# Reading a Helical Binder Against a GIY-YIG Nuclease Domain

The surface in question is a shallow, mostly greasy patch with a charged rim. One target helix supplies methionine, alanine and tryptophan side chains, flanked by lysine and arginine. A second helix adds isoleucine and phenylalanine, a short strand lines one edge, and a loop closes the other. The target is a GIY-YIG nuclease family protein from Mycolicibacterium, and the binder is an 87-residue helical minibinder.

Target sequence: MKWEQFTTLEAAAKFAPTSPGVYAIGTVSRLHGLPISTSWAYIGMAKNLRQRIAQHLPNSEFNKMLRAWIHANHAVVEIWTKKLTSADEADALETLMIGELNPIFNTMKRTNLGKKDDNEQS

Starting binder sequence: NSEEEDKEEFMEDLEEFRRMVLEFLEEVKEAMKTGFSGEEARRLARKYQNLMTMFSAMMAFIELNFDDPEEKERLMRRLERLLRLLQ

Modelled complex:
């Protein structure tokens, strides 16, 4: 399956496939429409891409740092999705892509001595 | 989380970010001593991009979640000091 572009989070939350897959949140720099560089801030996977991507909407996003970044960059953030046939395939591709790109919102974790609670979601 | 918990979590994130910046600078320093491939250059450039993304996120978080102008200014100055290390 090919990567599908959404130029707004709202469009991705409404029209992304309801299938398993992987998605990327980031920015794409363009020169006269030609993509010339990319910056991928977050990589995720889901059993239902549309449902998971909707959780990144401002009223739903639990990660307050990611929420702040999306808010500040709302006009230039893009969502790209890759539809896959199974959650297992999506999990494998997500793992590979996180390892290759090390997106900051997948990588950075709090260190909280004496208060550590690792009931995190992906 | 309460507002105080959110601010404390941010301070922990800022400390982690500082550590990441310093580690990146050491990695660059070592790479310059020993030489590095095009693949290593691309990897380091990607790490730089990731740090700049987090810097942007932290500035946005401060503007949105701290109300005291004096506190906001102190936090912005800490971020500016870190950014200068990358420049």
């Amino acid at each position: 399956m090919k990567w599908e572009q959404f130029t707004t989070l709202e469009a991705a939350a409404k029209f992304a496939p309801t299938s398993p897959g992987v998605y990327a949140i980031g920015t794409v720099s363009r020169l006269h429409g030609l993509p010339i560089s990319t910056s991928w801030a977050y990589i995720g996977m889901a059993k239902n891409l549309r449902q998971r991507i909707a959780q990144h909407l401002p009223n739903s996003e639990f990660n307050k740092m990611l929420r702040a970044w999306i808010h500040a960059n709302h006009a230039v953030v893009e969502i790209w999705t890759k539809k896959l046939t199974s959650a297992d395939e999506a999990d494998a591709l997500e793992t590979l892509m996180i390892g290759e790109l090390n997106p900051i919102f997948n990588t950075m974790k709090r260190t909280n001595l004496g208060k550590k609670d690792d009931n995190e979601q992906s | 989380n309460s507002e105080e918990e959110d601010k404390e979590e941010f301070m922990e994130d800022l400390e982690e970010f500082r550590r990441m910046v310093l580690e990146f600078l050491e990695e660059v320093k070592e790479a310059m001593k020993t030489g590095f491939s095009g693949e290593e250059a691309r990897r380091l450039a990607r790490k730089y991009q990731n740090l700049m993304t987090m810097f942007s996120a932290m500035m946005a978080f401060i503007e949105l979640n701290f109300d005291d102008p004096e506190e906001k200014e102190r936090l912005m100055r800490r971020l500016e000091r870190l950014l200068r290390l990358l420049q």

Both structures and outcomes here are computed, not measured: the effect of each sequence change was inferred from how a structure prediction model rated the interface.

In the starting model, two binder helices cover the patch. On helix 1, Asp6 pairs with the target's Lys64, while Phe10, Asp13, Glu16 and Met20 run along Met65, Met108 and Ile104. On helix 2, Thr53, Met54, Ala57, Phe61 and Leu64 fill the greasy center, and Arg46, Gln49 and Asn50 hydrogen-bond to target backbone. Edits came in groups, so each outcome belongs to the group. "The template" is the best design so far, and at first that is the starting binder.

## 1. Positions 13, 57 and 64

In simulations of the complex with the target, the p.Asp13Arg/p.Ala57Met/p.Leu64Tyr variant binds far less favorably than the template, which stayed unchanged. In the template, Asp13 lay against the target's Met65 and Met108, Ala57 nestled among Met65, Trp69 and Phe105, and Leu64 covered Ala68 and His71. With the edits, the model could not place the binder confidently, so there are no new contacts to read. Perhaps the longer Met57 was too bulky for the space that alanine had filled.

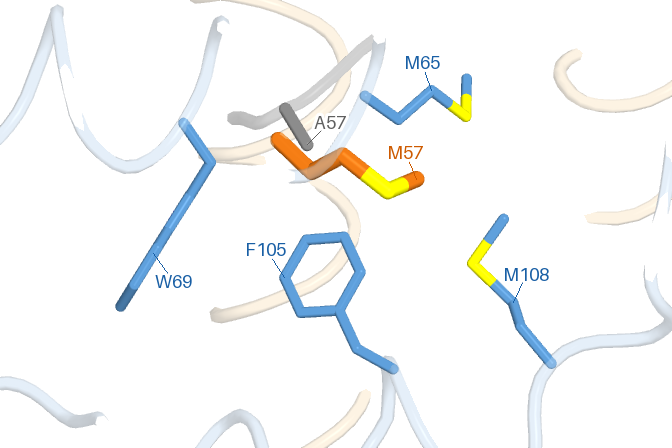
Close-up of p.Ala57Met near the target's Met65, Trp69, Phe105 and Met108, with the old side chain in gray, the new one in orange and the target in blue. Only one of the repeated predictions is pictured each time, with dashes for its possible hydrogen bonds; the discussion ignores those that don't recur across predictions.

## 2. Positions 13, 16 and 53

The sequence containing p.Asp13Asn/p.Glu16Gln/p.Thr53Ile is predicted to bind the target with essentially unchanged tightness, and the template was kept. Ile53 held Thr53's contacts with the target's Trp69 and Ile104 and added Ser39, Ala41 and Phe105. Gln16 still touched Met108 and gained a hydrogen bond to the backbone of Lys109. Against that, Asn13 made only glancing contact where Asp13 had packed on Met65 and Met108, and the binder's Met54 let go of Met65. The gains and losses may simply have offset each other.

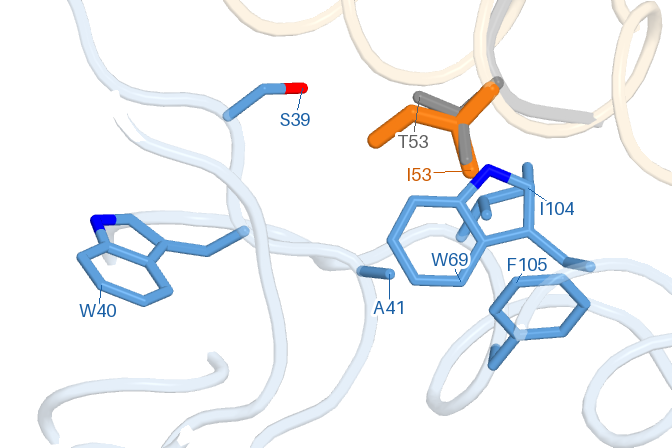
Close-up of p.Thr53Ile beside the target's Ser39, Trp40, Ala41, Trp69, Ile104 and Phe105.

## 3. Positions 12, 13 and 46

Flagging p.Glu12Val/p.Asp13Lys/p.Arg46Lys: predicted to be looser than the template, which remained in place. Position 12 had no steady target contact before or after. Lys13 still packed on the target's Met65 and gained a hydrogen bond to the backbone of Met108. The clearer loss was at position 46, where Arg46 had packed on Leu101 and hydrogen-bonded to the backbone of Glu100, while Lys46 did neither steadily. Asn50 also lost its hydrogen bond to the backbone of Leu101. Keeping a positive charge at 46 was apparently not enough to keep arginine's contacts.

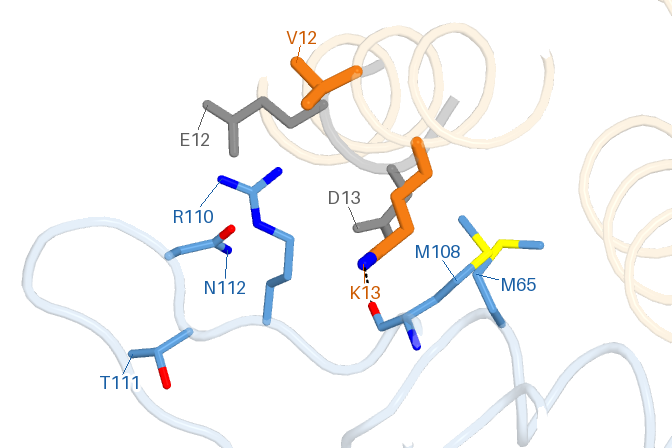
Close-up of p.Asp13Lys and p.Glu12Val near the target's Met65, Met108, Arg110, Thr111 and Asn112.

## 4. Positions 16, 54, 60 and 64

Here's the takeaway for p.Glu16Lys/p.Met54Ala/p.Ala60Pro/p.Leu64Asp: predicted binding deteriorates sharply, so the template did not change. Met54 had reached the target's Met65, Ile104, Phe105 and Met108, but Ala54 kept only Ile104. Pro60 lost Ala60's packing on Ala68, and Asp64 lost the contacts Leu64 had made with Ala68 and His71. Lys16 still lay on Met108, but close to the target's Arg110, where two positive charges would be expected to repel.

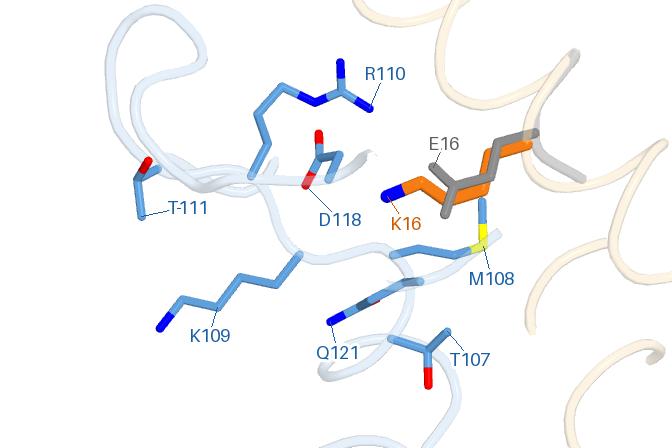
Close-up of p.Glu16Lys by the target's loop residues Thr107, Met108, Lys109, Arg110 and Thr111, with Asp118 and Gln121.

## 5. Positions 12, 50 and 57

p.Glu12Thr/p.Asn50Phe/p.Ala57Phe is likely, relative to the template, strongly detrimental to binding the target, and none of it was carried forward. Asn50 had packed on the target's Ile104 and hydrogen-bonded to the backbone of Leu101 and Asn102. Ala57 had sat against Met65, Trp69 and Phe105, while Glu12 had no steady contact. No reliable placement of the edited binder emerged. One plausible factor is that a phenylalanine side chain at 50 cannot make the hydrogen bonds that asparagine made.

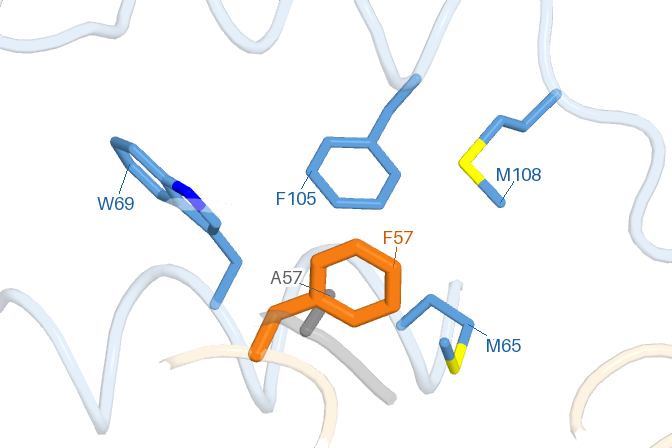
Close-up of p.Ala57Phe near the target's Met65, Trp69, Phe105 and Met108.

## 6. Positions 6, 9, 60 and 61

In simulations of the complex with the target, the p.Asp6Gln/p.Glu9Arg/p.Ala60Lys/p.Phe61Lys variant binds far less favorably than the template, which was retained. Before the change, Asp6 formed a salt bridge with the target's Lys64, Ala60 packed on Ala68, and Phe61 covered Lys64, Met65 and Ala68. Glu9 had no steady partner. The model again gave no trustworthy position for the edited binder. Its new lysine at 61 would bring positive charge to a spot where a greasy ring had lain beside the positively charged Lys64, a likely poor exchange.

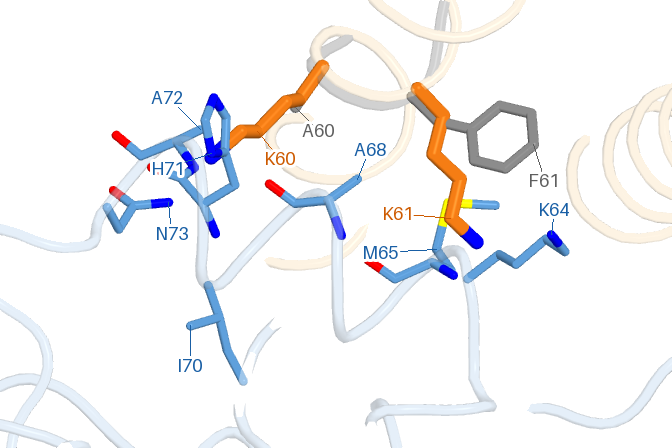
Close-up of p.Phe61Lys and p.Ala60Lys, laid onto the earlier design's pose, near the target's Lys64, Met65, Ala68, Ile70, His71, Ala72 and Asn73.

## 7. Positions 8, 9, 46 and 49

The sequence containing p.Glu8Met/p.Glu9Arg/p.Arg46Glu/p.Gln49Leu is predicted to bind the target much more loosely, and the template stood. Neither Met8 nor Arg9 found a steady contact, just like the glutamates they replaced. On helix 2, Glu46 only grazed the target's Glu100, giving up Arg46's backbone hydrogen bond there and its packing on Leu101. Gln49 had hydrogen-bonded to the backbone of Thr38, and Leu49, whose side chain cannot do so, made no steady contact. Asn50 lost its bond to the backbone of Leu101 too. Placing one glutamate near another probably did not help.

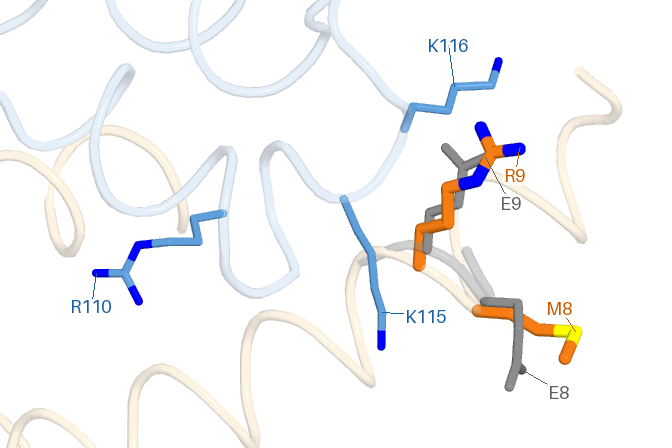
Close-up of p.Glu9Arg and p.Glu8Met near the target's Arg110, Lys115 and Lys116.

## 8. Positions 6, 9 and 61

Flagging p.Asp6Arg/p.Glu9Gly/p.Phe61Met: probably looser than the template in the model's estimate, so the template carried on. Met61 kept Phe61's packing on the target's Lys64, Met65 and Ala68. Position 9 had no steady contact in either version. Arg6, however, lost the salt bridge Asp6 had made with Lys64, as expected when two positive charges face each other. Elsewhere, Phe10 came off Met65, Met54 came off Phe105, and Asn50 lost its hydrogen bond to the backbone of Leu101.

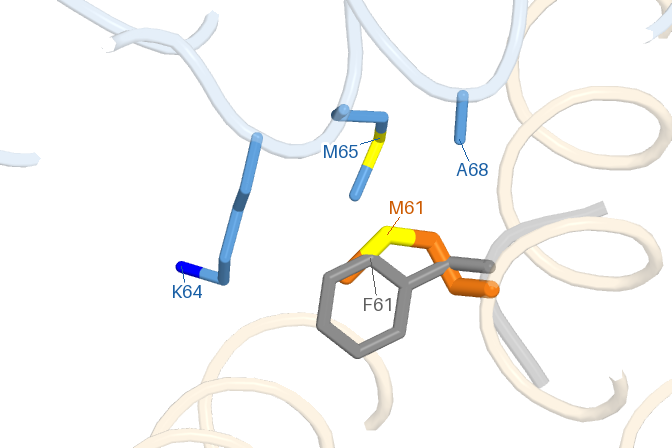
Close-up of p.Phe61Met against the target's Lys64, Met65 and Ala68.

## 9. Positions 9, 13 and 46

Here's the takeaway for p.Glu9Leu/p.Asp13Tyr/p.Arg46Leu: predicted binding improves, and all three edits entered the template. Tyr13 packed on the target's Met65 and Met108, as Asp13 had, and Leu46 kept Arg46's packing on Leu101 while losing the hydrogen bond to the backbone of Glu100. Leu9 only brushed Lys64, Met65 and Thr111. Some contacts by Asp6, Phe10 and Met20 disappeared, so the contact list does not show a simple gain. A possible reason is that tyrosine's aromatic ring suits the two methionines better than a charged aspartate.

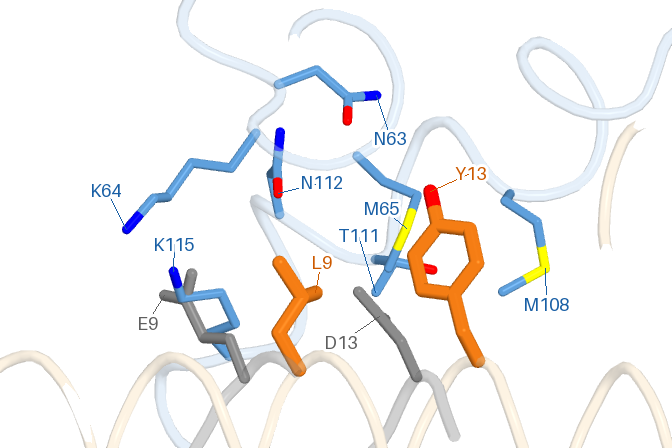
Close-up of p.Asp13Tyr and p.Glu9Leu near the target's Asn63, Lys64, Met65, Met108, Thr111, Asn112 and Lys115.

## 10. Positions 13, 46 and 73

p.Tyr13Asn/p.Leu46Gln/p.Glu73Arg is likely, relative to the updated template, detrimental to binding the target, so Tyr13, Leu46 and Glu73 stayed. Asn13 kept the target's Met108 but lost Met65, and Gln46 barely met Leu101, where Leu46 had packed. Position 73, on helix 3, had no steady contact either way. Asp6 regained packing on Lys64, but Gln49 lost its hydrogen bond to the backbone of Thr38, Glu16 left Met108 and Ala57 left Met65. Swapping two greasy side chains for polar ones beside greasy target residues may explain part of the drop.

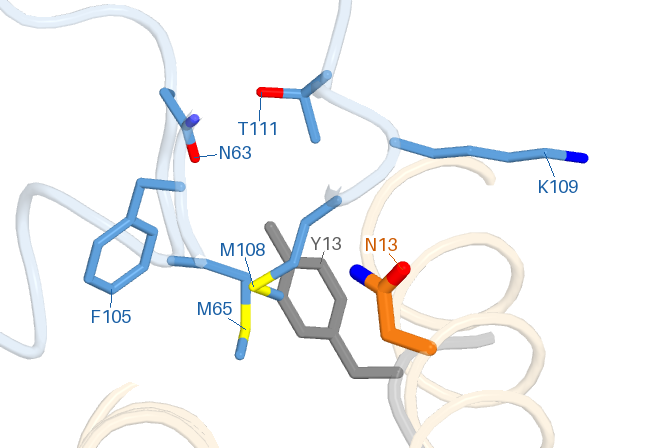
Close-up of p.Tyr13Asn near the target's Asn63, Met65, Phe105, Met108, Lys109 and Thr111.

## 11. Positions 10, 12 and 61

In simulations of the complex with the target, the p.Phe10Tyr/p.Glu12Asp/p.Phe61Trp variant binds far less favorably than the template, which was left as it was. Trp61 packed on the target's Lys64, Met65 and Ala68, exactly the residues Phe61 had covered. Tyr10 and Asp12 lost only the faint contacts their predecessors had made with Met65 and Met108. Leu9 gained packing on Met65, while Asp6 lost its salt bridge with Lys64. That lost charge pairing may have contributed, but the contacts do not account for so large a drop.

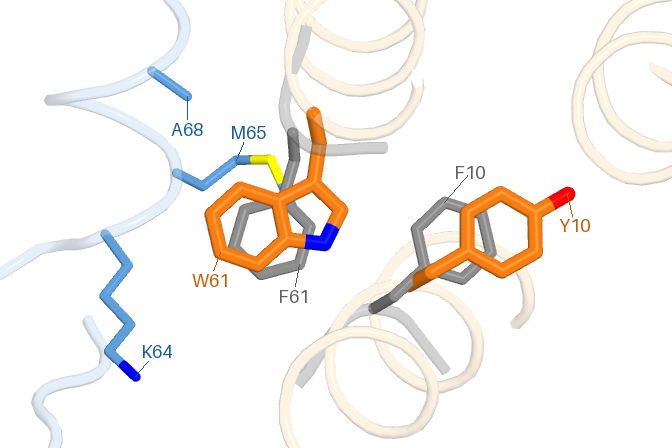
Close-up of p.Phe61Trp and p.Phe10Tyr near the target's Lys64, Met65 and Ala68.

## 12. Positions 9, 53 and 60

The sequence containing p.Leu9Glu/p.Thr53Ile/p.Ala60Gly is predicted to bind the target more tightly, and all three edits joined Tyr13 and Leu46 in the template. Glu9, the starting residue restored, now packed on the target's Lys64 and formed a salt bridge with it, though Asp6 lost its own. Thr53 had hydrogen-bonded to Ser39 and packed on Trp69. Ile53 kept Trp69 and added Ala41, Ile104 and Phe105, a greasy setting that probably suits it. Gly60 merely skimmed the helix where Ala60 had packed on Ala68. Ser56 gained a hydrogen bond to Trp69.

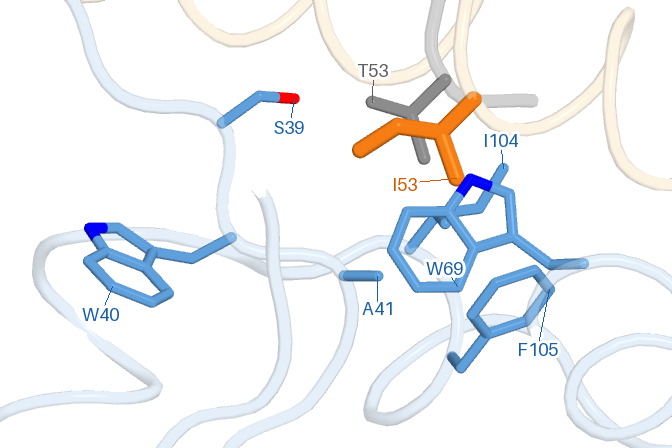
Close-up of p.Thr53Ile near the target's Ser39, Trp40, Ala41, Trp69, Ile104 and Phe105.

## 13. Positions 20, 46 and 50

Flagging p.Met20Arg/p.Leu46Phe/p.Asn50Tyr: probably much looser than the template by the model's reckoning, and no edit was kept. Met20 had packed on the target's Ile104, and Arg20 had no steady contact, plausibly because a charged side chain is a poor match for isoleucine. Phe46 lost Leu46's hold on Leu101. Tyr50 only skirted Asn102 and Ile104, giving up Asn50's hydrogen bonds to their backbone. Met54 also lost Met65.

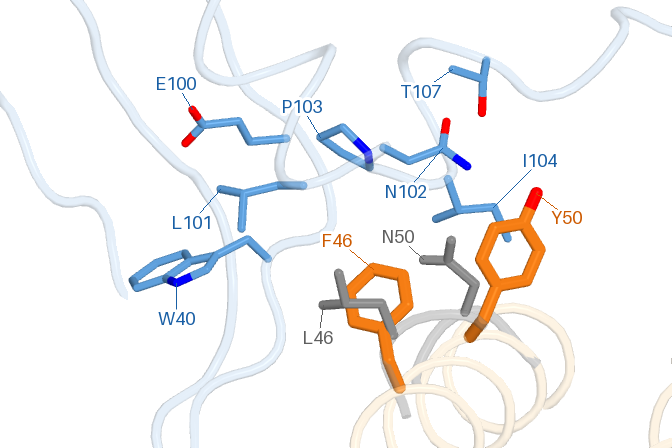
Close-up of p.Asn50Tyr and p.Leu46Phe near the target's Trp40, Glu100, Leu101, Asn102, Pro103, Ile104 and Thr107.

## 14. Positions 16, 58, 63 and 65

Here's the takeaway for p.Glu16Gln/p.Met58Leu/p.Glu63Asp/p.Asn65Tyr: predicted binding improves, and all four edits were added to the template. Gln16 replaced Glu16's faint touch on the target's Met108 with a hydrogen bond to the backbone of Lys109. Leu58 packed on Met65 just as Met58 had. Asp63 packed on His71 and hydrogen-bonded to it, where Glu63 had barely reached. Tyr65 packed on Lys64 and hydrogen-bonded to Arg67, whereas Asn65 had no steady contact. These new polar contacts along the rim are a reasonable explanation, though no single edit can claim the gain.

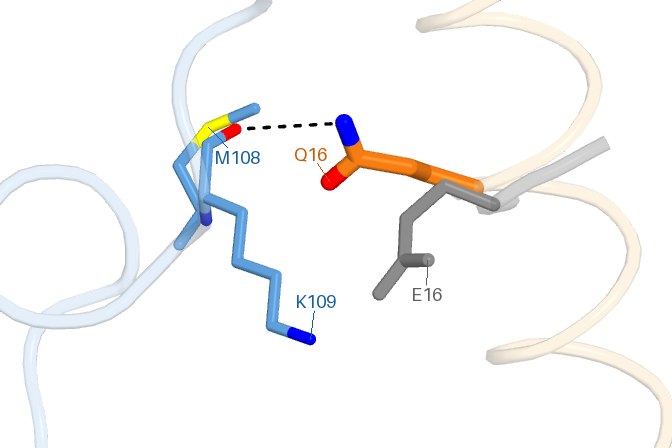
Close-up of p.Glu16Gln near the target's Met108 and Lys109.

## 15. Positions 13, 16 and 64

p.Tyr13Asn/p.Gln16Trp/p.Leu64Gln is likely, relative to the template, detrimental to binding the target, and the template was not altered. Tyr13 had packed on the target's Met65, Met108 and Thr111 and hydrogen-bonded to the backbone of Thr111, but Asn13 kept only Met65. Trp16 packed on Ile104 and Met108 at the cost of Gln16's hydrogen bond to the backbone of Lys109. Gln64 held His71 but lost Arg67 and Ala68. Glu9 and Glu12 also let go of Thr111. The smaller Asn13 probably could not span what tyrosine had covered.

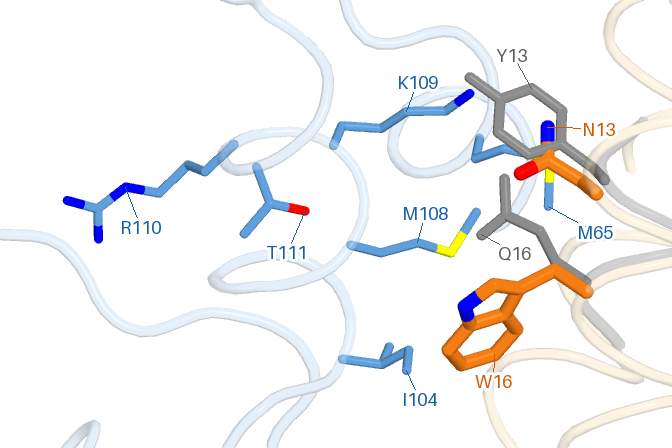
Close-up of p.Tyr13Asn and p.Gln16Trp near the target's Met65, Ile104, Met108, Lys109, Arg110 and Thr111.

## 16. Positions 1, 54, 58 and 65

In simulations of the complex with the target, the p.Asn1Ala/p.Met54Ile/p.Leu58Phe/p.Tyr65Glu variant binds far less favorably than the template, which held its place. Ile54 packed on the target's Ile104 but lost Met54's contacts with Met65 and Met108. Phe58 still packed on Met65, and Ala1 lost a faint touch on Lys64. Glu65 formed a salt bridge with Arg67, yet gave up Tyr65's packing on Lys64. Glu9 and Glu12 lost Thr111 as well. The shorter reach of isoleucine at 54 may have mattered, but the contacts do not settle which edit did the most harm.

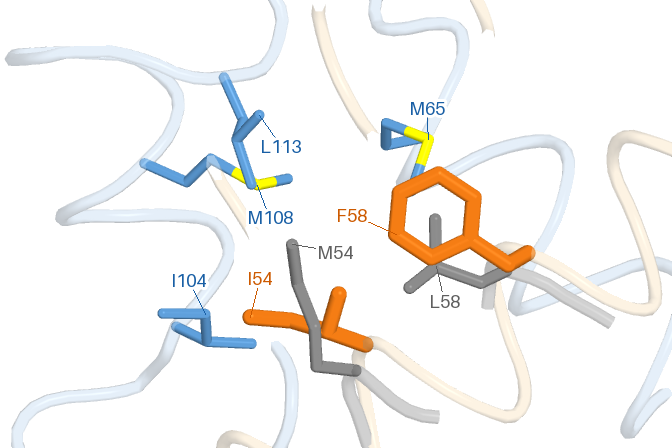
Close-up of p.Met54Ile and p.Leu58Phe near the target's Met65, Ile104, Met108 and Leu113.

## 17. Positions 5, 12, 42 and 63

The sequence containing p.Glu5Ala/p.Glu12Lys/p.Arg42Leu/p.Asp63Leu is predicted to bind the target more loosely, so the template was preserved. Arg42 had formed a salt bridge with the target's Glu100 and a hydrogen bond to its backbone, and Leu42, with no charge to offer, made no steady contact. Leu63 lost Asp63's packing and hydrogen bond on His71. Lys12 lost Thr111, and Ala5 lost a light touch on Leu113. Glu9 and Gln16 also dropped their hydrogen bonds. Removing polar and charged partners at the rim likely contributed.

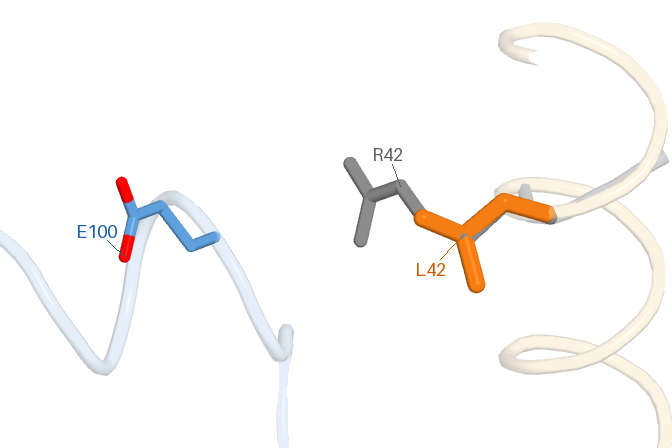
Close-up of p.Arg42Leu near the target's Glu100.

## 18. Positions 1, 29 and 65

Flagging p.Asn1Ser/p.Lys29Arg/p.Tyr65Phe: probably indistinguishable from the template, according to the model, and the template was kept. Phe65 still packed on the target's Lys64 but lost Tyr65's hydrogen bond to Arg67, as it must without the hydroxyl. Ser1 gained a hydrogen bond to Lys64, where Asn1 had barely touched it. Position 29 had no steady contact before or after. The gain at one end may have balanced the loss at the other.

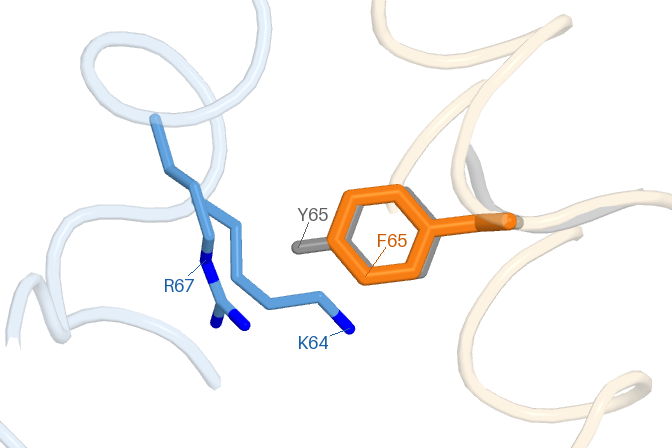
Close-up of p.Tyr65Phe near the target's Lys64 and Arg67.

## The design that came out ahead

The best design overall is the template set by the edits at positions 16, 58, 63 and 65. It differs from the start by p.Asp13Tyr, p.Glu16Gln, p.Arg46Leu, p.Thr53Ile, p.Met58Leu, p.Ala60Gly, p.Glu63Asp and p.Asn65Tyr. It is predicted to bind far better than the starting binder, with a confidently modelled interface. Whether it binds in reality is unknown.

Final binder sequence: NSEEEDKEEFMEYLEQFRRMVLEFLEEVKEAMKTGFSGEEARRLALKYQNLMIMFSALMGFIDLYFDDPEEKERLMRRLERLLRLLQ

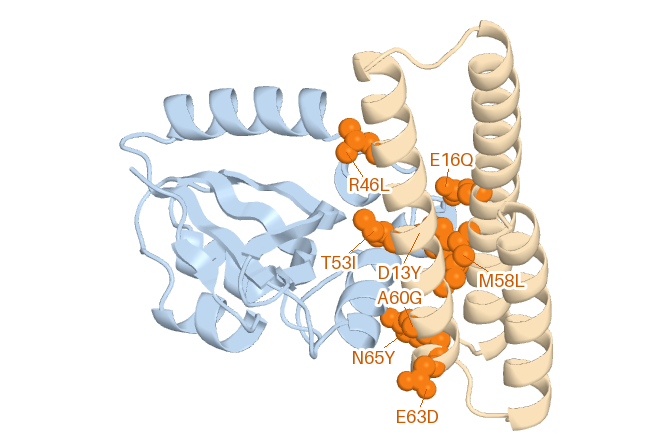
The whole final complex, with the target in pale blue, the binder in pale orange and the side chains that differ from the start as orange spheres.

## What this target wants from a binder

The predictions favor a greasy core on helix 2. Ile53 suits the pocket formed by the target's Ala41, Trp69, Ile104 and Phe105. Met54 reaches Met65 and Met108, and Leu64 covers Ala68 and His71. Ala57 is best left small, since both larger residues tried there came in groups that the model could not place. Phe61 also looks worth keeping, although methionine and tryptophan preserved its contacts and their groups still fared worse. Leu46 appears to suit Leu101 better than the polar, charged or bulkier alternatives tried.

On helix 1, the predictions favor Tyr13 across Met65, Met108 and Thr111, with Met20 on Ile104. Gln16 can reach the backbone of Lys109, while lysine there sits near Arg110.

Around the rim, charge and hydrogen bonding matter. Acidic residues at 6 and 9 suit Lys64, Arg42 suits Glu100, and Asp63 suits His71. Gln49 and Asn50 are worth preserving for their hydrogen bonds to target backbone. An aromatic residue at 65 suits Lys64, with tyrosine and phenylalanine predicted to be about equal in the group tested.

What to avoid, on these predictions, is positive charge facing Lys64 or Arg110, polar or charged residues in the greasy core, and bulk at positions 50 and 57. Because every edit was tested in company, these are tendencies rather than proven effects of single residues.